The target is the ADP-ribose pyrophosphatase YjhB, a NUDIX family protein from Thermosporothrix: MISFDHGKTRFHCRVGGVALHNGRVLLNRFEDADFWFLPGGRAEFDETSHESLIREMREELNEQASIERLLWIAENFFQDGERTFQELGLYFLISFPSSSSVYQQEAFLGYEKDVHLIYRWFPLDQVPALNLKPDFLRKTLLELPEAPVHLIVRD

The starting design is a minibinder of 93 residues: MSEERRERVLERFAEEAEENPEAAEAFEELLEAYENGEDVEFTFDADDEDPLFILADAYYGLRRFFPDFPDLYMLGMTRDDSGRAVSRLRRRQ

The two are predicted to dock like this:
Amino acid sequence: MISFDHGKTRFHCRVGGVALHNGRVLLNRFEDADFWFLPGGRAEFDETSHESLIREMREELNEQASIERLLWIAENFFQDGERTFQELGLYFLISFPSSSSVYQQEAFLGYEKDVHLIYRWFPLDQVPALNLKPDFLRKTLLELPEAPVHLIVRD
Amino acid sequence: MSEERRERVLERFAEEAEENPEAAEAFEELLEAYENGEDVEFTFDADDEDPLFILADAYYGLRRFFPDFPDLYMLGMTRDDSGRAVSRLRRRQ
């Protein structure tokens, strides 16, 4: 994974996918957490961001994702515990094969063995009220940009 | 699998899930379905918010004990005609 420390700051590169179906968006949450986030994961060395996201969707969902387009490039600066983070996030509009069973479930458990994630389709009109990270998604998922947008987010 | 191995797996999981007794009960049902290559179904009241949290430890435990399990099965939730949450362990298509 592309992640390293410099002093108290950790840098990492994240990829995330926005899947939409029938006015709903797919989000996930760790079993013991209280917030939702986009499906995805950390980018790896020697992979493009597309390759990283496709790999994560295979690992987490056992699904072959198609990348439709880039939505956001986000620089996100936040603190978690004693560590500060500088995150470069690349977020894409994605889809799964039309025959996929994920479209037929309201919610489901993740495929990855040691990663305890719960997936759920949320109506877009519920998104503003969710505890959703990063926070900018609570507005921007309601109307996706037509061209990629560079965002800078500081807590 | 043999009765002896089945008993050891059930005992081992029950020890791991001692703070989640509903998980131990669900694990036995999921294990039986896995052994028989069959679906299993759980139904919850319509006002349960996240029935998959009740079943998650059992599902992830089964995947730990049986390395080939994740290739074939999904634990997901739908609604029945009365609006009750229905969770199924079933083979992917």
């Amino acid at each position: 994974m592309i992640s390293f420390d410099h002093g108290k700051t950790r840098f990492h590169c994240r990829v995330g996918g926005v899947a939409l179906h029938n006015g709903r968006v797919l989000l996930n949450r760790f079993e013991d957490a209280d917030f939702w986030f986009l499906p995805g994961g950390r980018a790896e060395f020697d992979e493009t961001s597309h390759e990283s996201l496709i790999r994560e969707m295979r690992e987490e969902l056992n699904e072959q994702a198609s990348i439709e387009r880039l939505l956001w490039i986000a620089e996100n600066f936040f603190q978690d515990g004693e560590r500060t983070f500088q995150e470069l996030g690349l977020y894409f509009l994605i889809s799964f094969p039309s025959s996929s069973s994920v479209y037929q479930q309201e919610a489901f458990l993740g495929y990855e063995k040691d990663v305890h994630l719960i997936y759920r389709w949320f109506p877009l009109d519920q998104v503003p009220a969710l505890n959703l990270k990063p926070d900018f998604l609570r507005k921007t998922l309601l109307e996706l940009p037509e061209a990629p947008v560079h965002l800078i987010v500081r807590d | 699998m043999s009765e002896e191995r089945r008993e050891r797996v059930l005992e081992r999981f029950a020890e791991e899930a001692e703070e989640n007794p509903e998980a131990a009960e669900a694990f036995e049902e999921l294990l039986e379905a896995y052994e028989n290559g069959e679906d299993v179904e759980f139904t919850f009241d319509a006002d349960d918010e996240d029935p998959l949290f009740i079943l998650a430890d059992a599902y992830y435990g089964l995947r730990r004990f049986f390395p080939d399990f994740p290739d074939l099965y999904m634990l997901g939730m739908t609604r029945d005609d009365s609006g009750r949450a229905v969770s199924r362990l079933r083979r992917r298509q």

The site centers on the target's strand E106 to L109 and the loop that follows, G110 to H116. Nearby lie I118 and the charged R29, E31, D32 and R120. The binder's second strand pairs with the target strand through backbone hydrogen bonds from L75 and M77, while its third helix lays L52, F53, Y59 and Y60 against the site. All structures and binding effects here are computed estimates, untested by experiment.

Step 1 makes the binder substitutions A56Y, L72K and L75F. Relative to the starting design, the variant is predicted to bind worse. In the third helix, Y56 gains hydrogen bonds to target E31 and H116. F75 keeps the strand contacts with target L109, and K72 stays off the interface. However, binder R63, M77 and T78 lose packing, suggesting that the larger rings disturb the fit. The starting design remains the current lead.

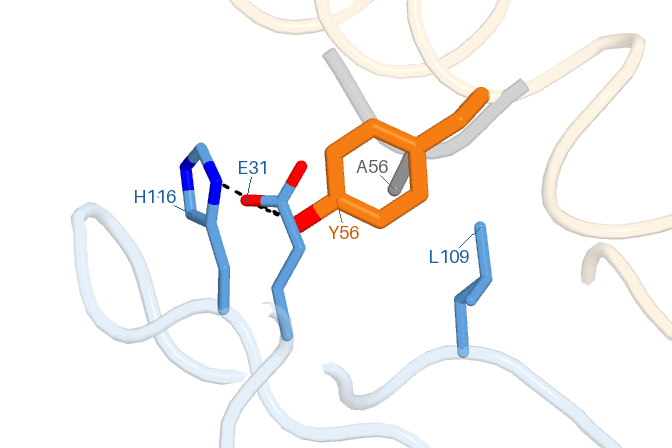
A56Y, with the old side chain in gray, the new one in orange, and target E31, L109 and H116 in blue. Only one of the repeated predictions is pictured each time, with dashes for its possible hydrogen bonds; the text counts only contacts that most of the models share.

Step 2 introduces D57H, R64L and M77F. Modeled recognition of the target is far poorer than in the current lead. H57 removes a negative charge near target E31, but neither it nor L64 holds a steady contact. F77 retains methionine's strand contacts, while binder F53 and T78 lose packing on target E31 and Q105. Relieving a repulsion is evidently not enough, and the set is dropped.

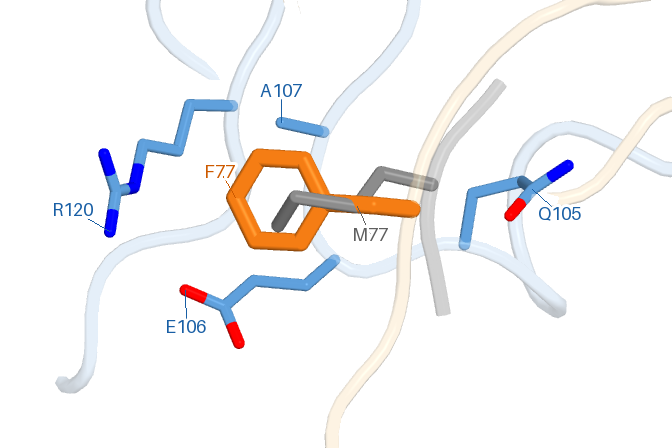
M77F beside target Q105, E106, A107 and R120.

Step 3 combines F44Y, F65Y and P70H, which are expected to strengthen binding. Neither tyrosine touches the target steadily. In the fourth helix, P70 packed on target Y111, whereas H70 also reaches K113. Binder R92 joins in against Y111 as R63 leaves it. Broader coverage of this loop may explain the gain, although the tyrosines could contribute indirectly. All three substitutions enter the current lead.

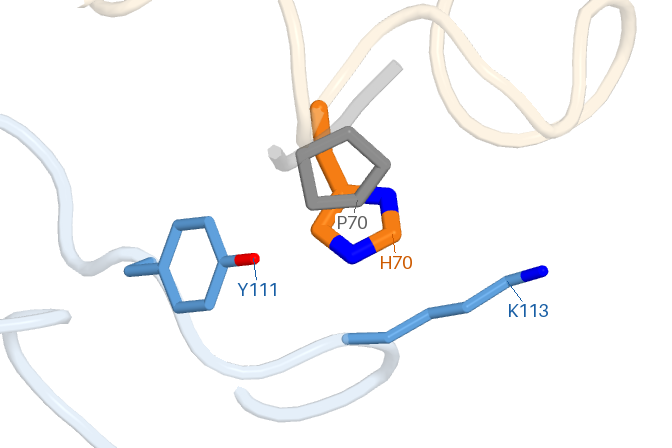
P70H beside target Y111 and K113.

Step 4 tests D57E and Y60W. The variant's predicted affinity is about the same as that of the current lead. E57 no longer sits close to target E31. W60 keeps tyrosine's packing on target E31, L109 and H116 and extends to L117 and I118. The larger ring seems to be tolerated, but the pair brings no clear benefit and is set aside.

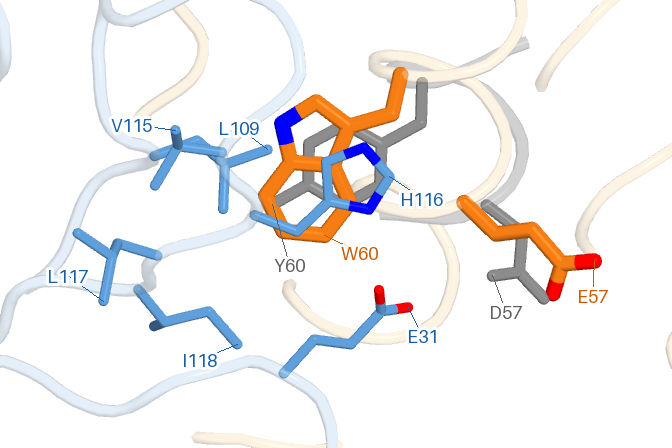
Y60W and D57E with target E31, L109, H116, L117 and I118.

Step 5 pairs D57E with M77F, for a computed loss in binding. E57 again lacks a steady contact. F77 keeps the backbone bonds and adds packing on target A107, but binder F53 loses target R29. Both variants containing M77F fare poorly, which casts suspicion on a rigid ring here without isolating its effect. The current lead stands.

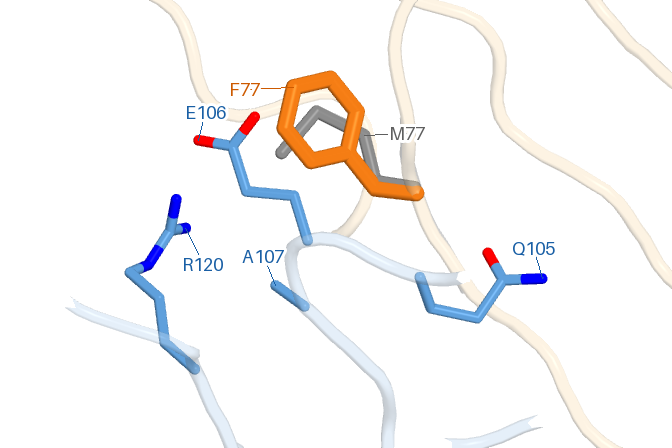
M77F with target Q105, E106, A107 and R120.

Step 6 makes D57R and L75A. Relative to the current lead, the variant is predicted to bind better. R57 puts a positive charge near target E31, though it only grazes that residue. A75 preserves the backbone bond and packing with target L109. Meanwhile binder L52 shifts from F108 and L109 toward I118 and R120, and A56 gains I118. The smaller side chain may let the helix settle, and the charge reversal may also help. Both substitutions are carried forward.

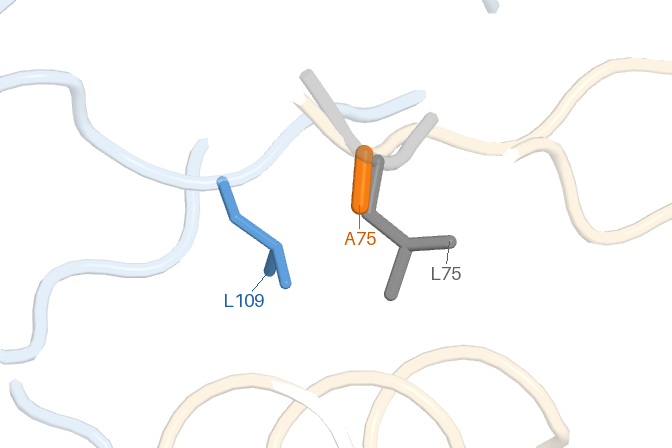
L75A against target L109.

Step 7 introduces L52F, F53W and R79K. Predicted recognition is much poorer than in the current lead. F52 trades target R120 for F108 and L109, and W53 adds target W36. On the binder strand, K79 merely packs on target E106, where arginine formed a salt bridge. The extra aromatic surface apparently cannot offset the lost ion pair or the altered fit. None is kept.

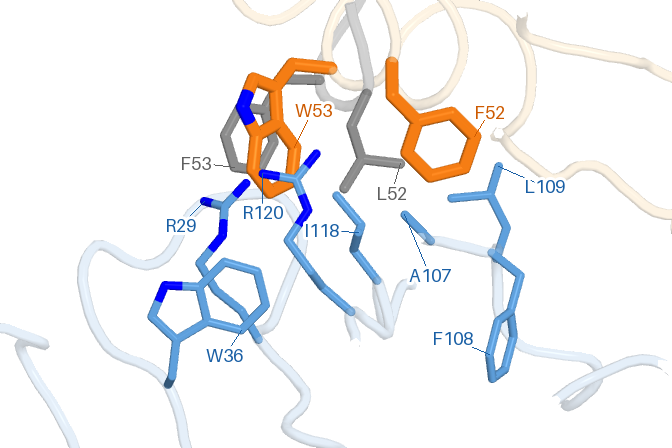
L52F and F53W among target R29, W36, A107, F108, L109, I118 and R120.

Step 8 combines H70G, A75F and M77I, which are expected to weaken binding greatly. G70 gives up target K113 and scarcely meets Y111. F75 adds bulk without a new partner, and I77 loses packing on target E106. The strands still pair, so the cost plausibly lies in side-chain fit, or in the flexibility that glycine brings to a helix. The current lead is retained.

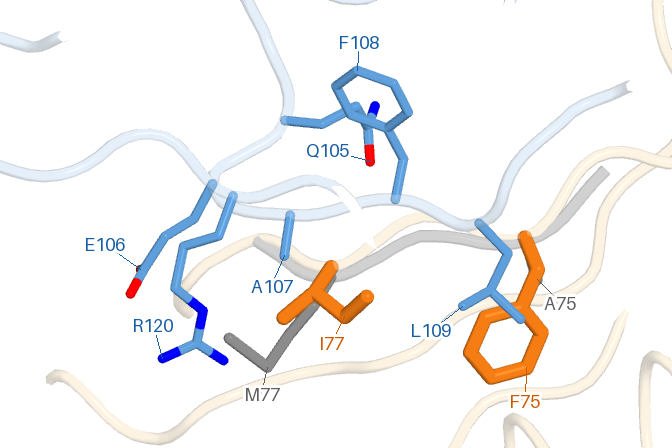
M77I and A75F along target Q105 to L109, with R120.

Step 9 tests L52F, L55I and M77L. Modeled affinity is far lower than that of the current lead. F52 again swaps target R120 for F108 and L109, I55 loses a marginal contact with L109, and L77 keeps methionine's partners. Elsewhere, binder A75 loses its backbone bond to L109 and H70 leaves K113. Even conservative hydrophobic exchanges can apparently loosen the strand pairing. The variant is discarded.

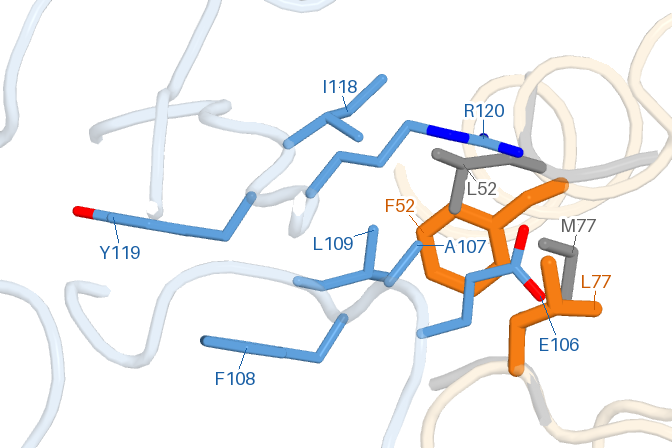
L52F and M77L near target E106 to L109, I118 and R120.

Step 10 pairs L52T with R63W, for a large predicted loss in binding. The shorter T52 keeps target A107 and I118 but no longer reaches R120. W63 packs on target E112 and K113, which arginine only brushed. Tryptophan may be a poor match for this highly charged loop, but either substitution could be responsible. Neither is adopted.

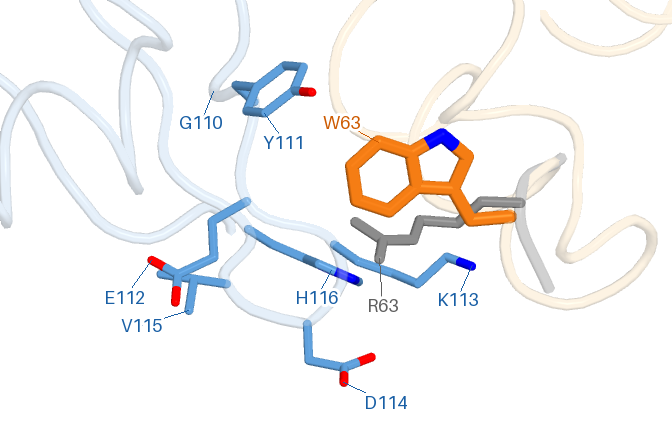
R63W against the target loop G110 to H116.

Step 11 makes D50N, L52S and L55N. Relative to the current lead, the variant is predicted to bind far worse. Neutral N50 loses the salt bridge to target R120, S52 loses all of leucine's packing, and N55 remains marginal at target L109. Small polar groups probably leave the nonpolar surface of A107 and I118 poorly covered. The current lead is unchanged.

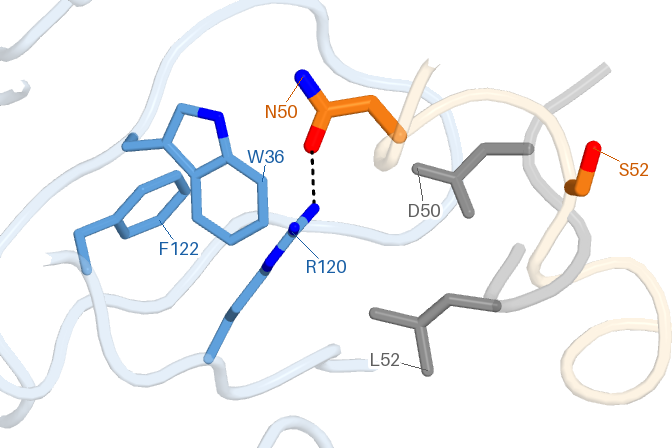
L52S and D50N near target W36, R120 and F122, with the old binder overlaid on the new pose.

Step 12 introduces F53Y, R57G and R63Y, all in the third helix. Computed recognition is far poorer, and the variant cannot be placed on the target with confidence. Previously, F53 packed on target R29 and I118, while the arginines lay near E31 and the loop. Glycine may destabilize the helix, but there are no reliable new contacts to explain the result. The set is dropped.

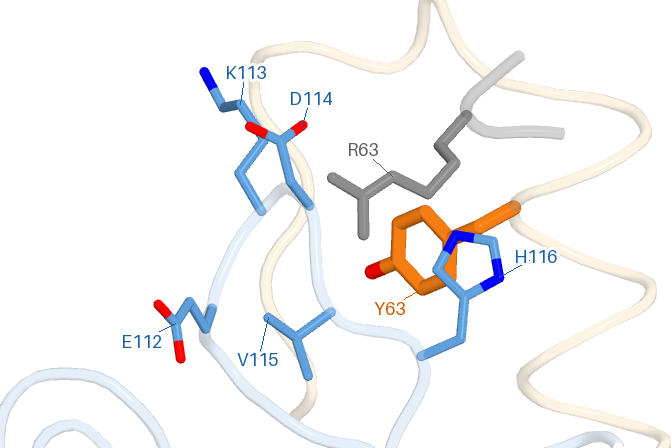
R63Y near target E112 to H116, with the variant overlaid on the earlier design's pose.

Step 13 combines A46L, A56L and H70G, which are expected to weaken binding sharply. L46 lies in a loop off the interface. L56 adds target E31 to alanine's partners, L109 and I118, but binder L52 loses R120. G70 again withdraws from the target loop. Crowding at position 56 and lost packing at 70 are both plausible causes. The current lead stands.

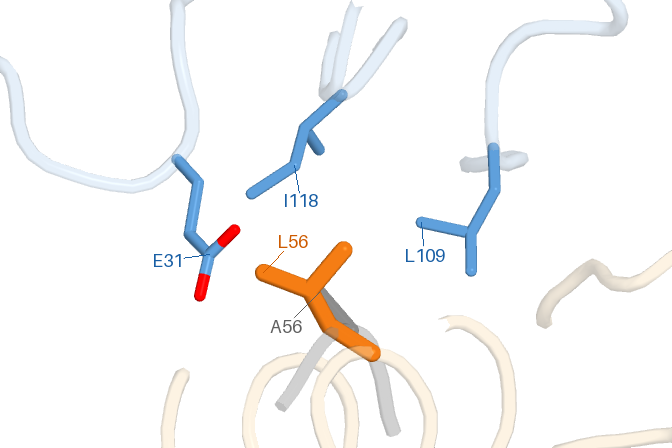
A56L beside target E31, L109 and I118.

Step 14 tests F53D and H70P. Predicted affinity is about the same as that of the current lead. D53 exchanges packing on target R29 and I118 for a salt bridge with R29. P70 keeps target Y111 but loses K113, while binder Y59 and D71 gain hydrogen bonds to the loop. The gains and losses may cancel, and the pair is not adopted.

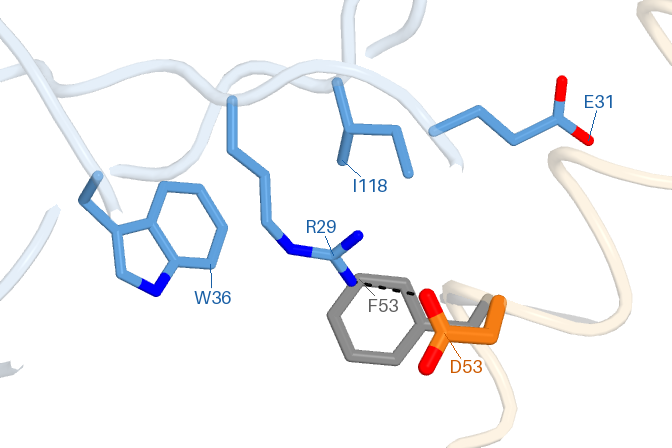
F53D with target R29, E31, W36 and I118.

Step 15 joins F53D with F69I and A85K, for a computed gain in binding. D53 again pairs with target R29, this time with H70 in place, and binder R57 now forms salt bridges with target E31 and D32. I69 makes no steady contact. K85, on the third strand, brings a like charge near target R120, which loses its contacts with binder D50 and L52. The charge matching along the helix probably outweighs these costs, although no substitution is tested alone. All three enter the current lead.

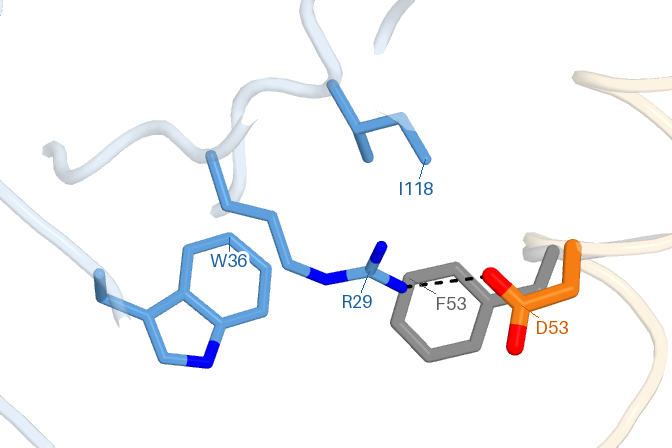
F53D beside target R29, W36 and I118.

Step 16 makes L55Y, Y59F and M74F. Relative to the current lead, the variant is predicted to bind far worse. Y55 retains little of leucine's packing on target L109, whereas F59 keeps that of tyrosine. F74 stays on target F108 and trades S101 for Q105. Binder D50 regains R120, but R57 loses its salt bridge to E31. The added rings may displace the helix, and the variant is set aside.

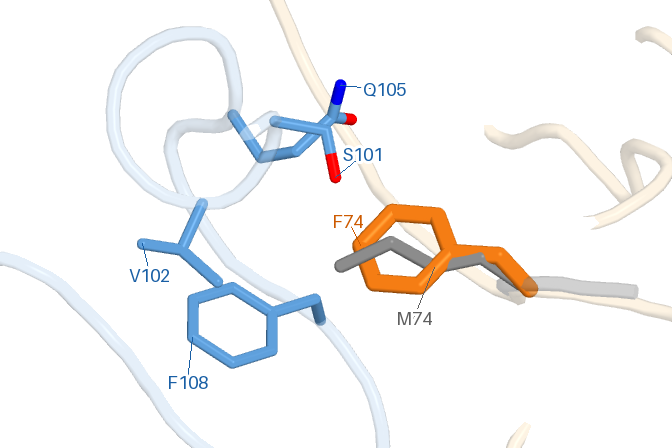
M74F with target S101, V102, Q105 and F108.

The best design is therefore that of step 15, carrying F44Y, F53D, D57R, F65Y, F69I, P70H, L75A and A85K. Its interface is modeled with confidence, and it is predicted to bind far better than the starting design: MSEERRERVLERFAEEAEENPEAAEAFEELLEAYENGEDVEFTYDADDEDPLDILARAYYGLRRYFPDIHDLYMAGMTRDDSGRKVSRLRRRQ

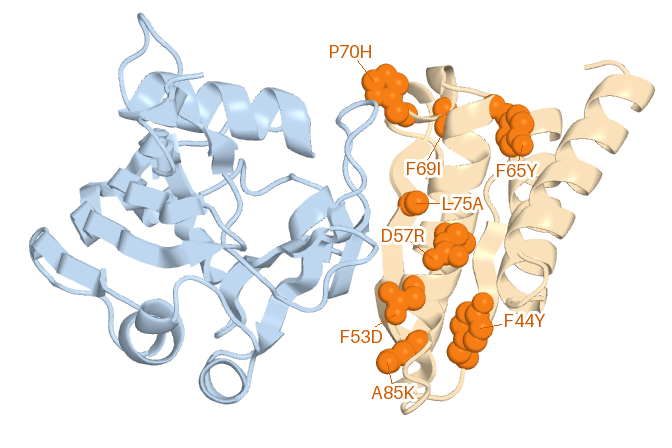
The final complex, with the target in pale blue, the binder in pale orange, and side chains that differ from the start as orange spheres.

For this target, the predictions favor a paired strand flanked by modest hydrophobic side chains. Binder A75 and M77 bond to the backbone of target E106, A107 and L109. Binder L52, L55, A56, Y59 and Y60 cover the patch formed by target A107, L109 and I118, while M74 rests on F108. Around this core, complementary charges are favored: binder D53 for target R29, R57 for E31 and D32, and R79 for E106. The target loop suits side chains that can bond to it, with binder R63 engaging its backbone, D71 bonding to Y111, and H70 also packing on Y111 and K113.

The predictions disfavor variants with added bulk at binder positions 55, 56, 74 or 75, with replacements for L52 or M77, or with glycine at 57 or 70. Because these substitutions always come in combination, each warning is an inference. More contact alone does not reliably improve predicted binding, so a new side chain should be judged by what happens across the whole interface.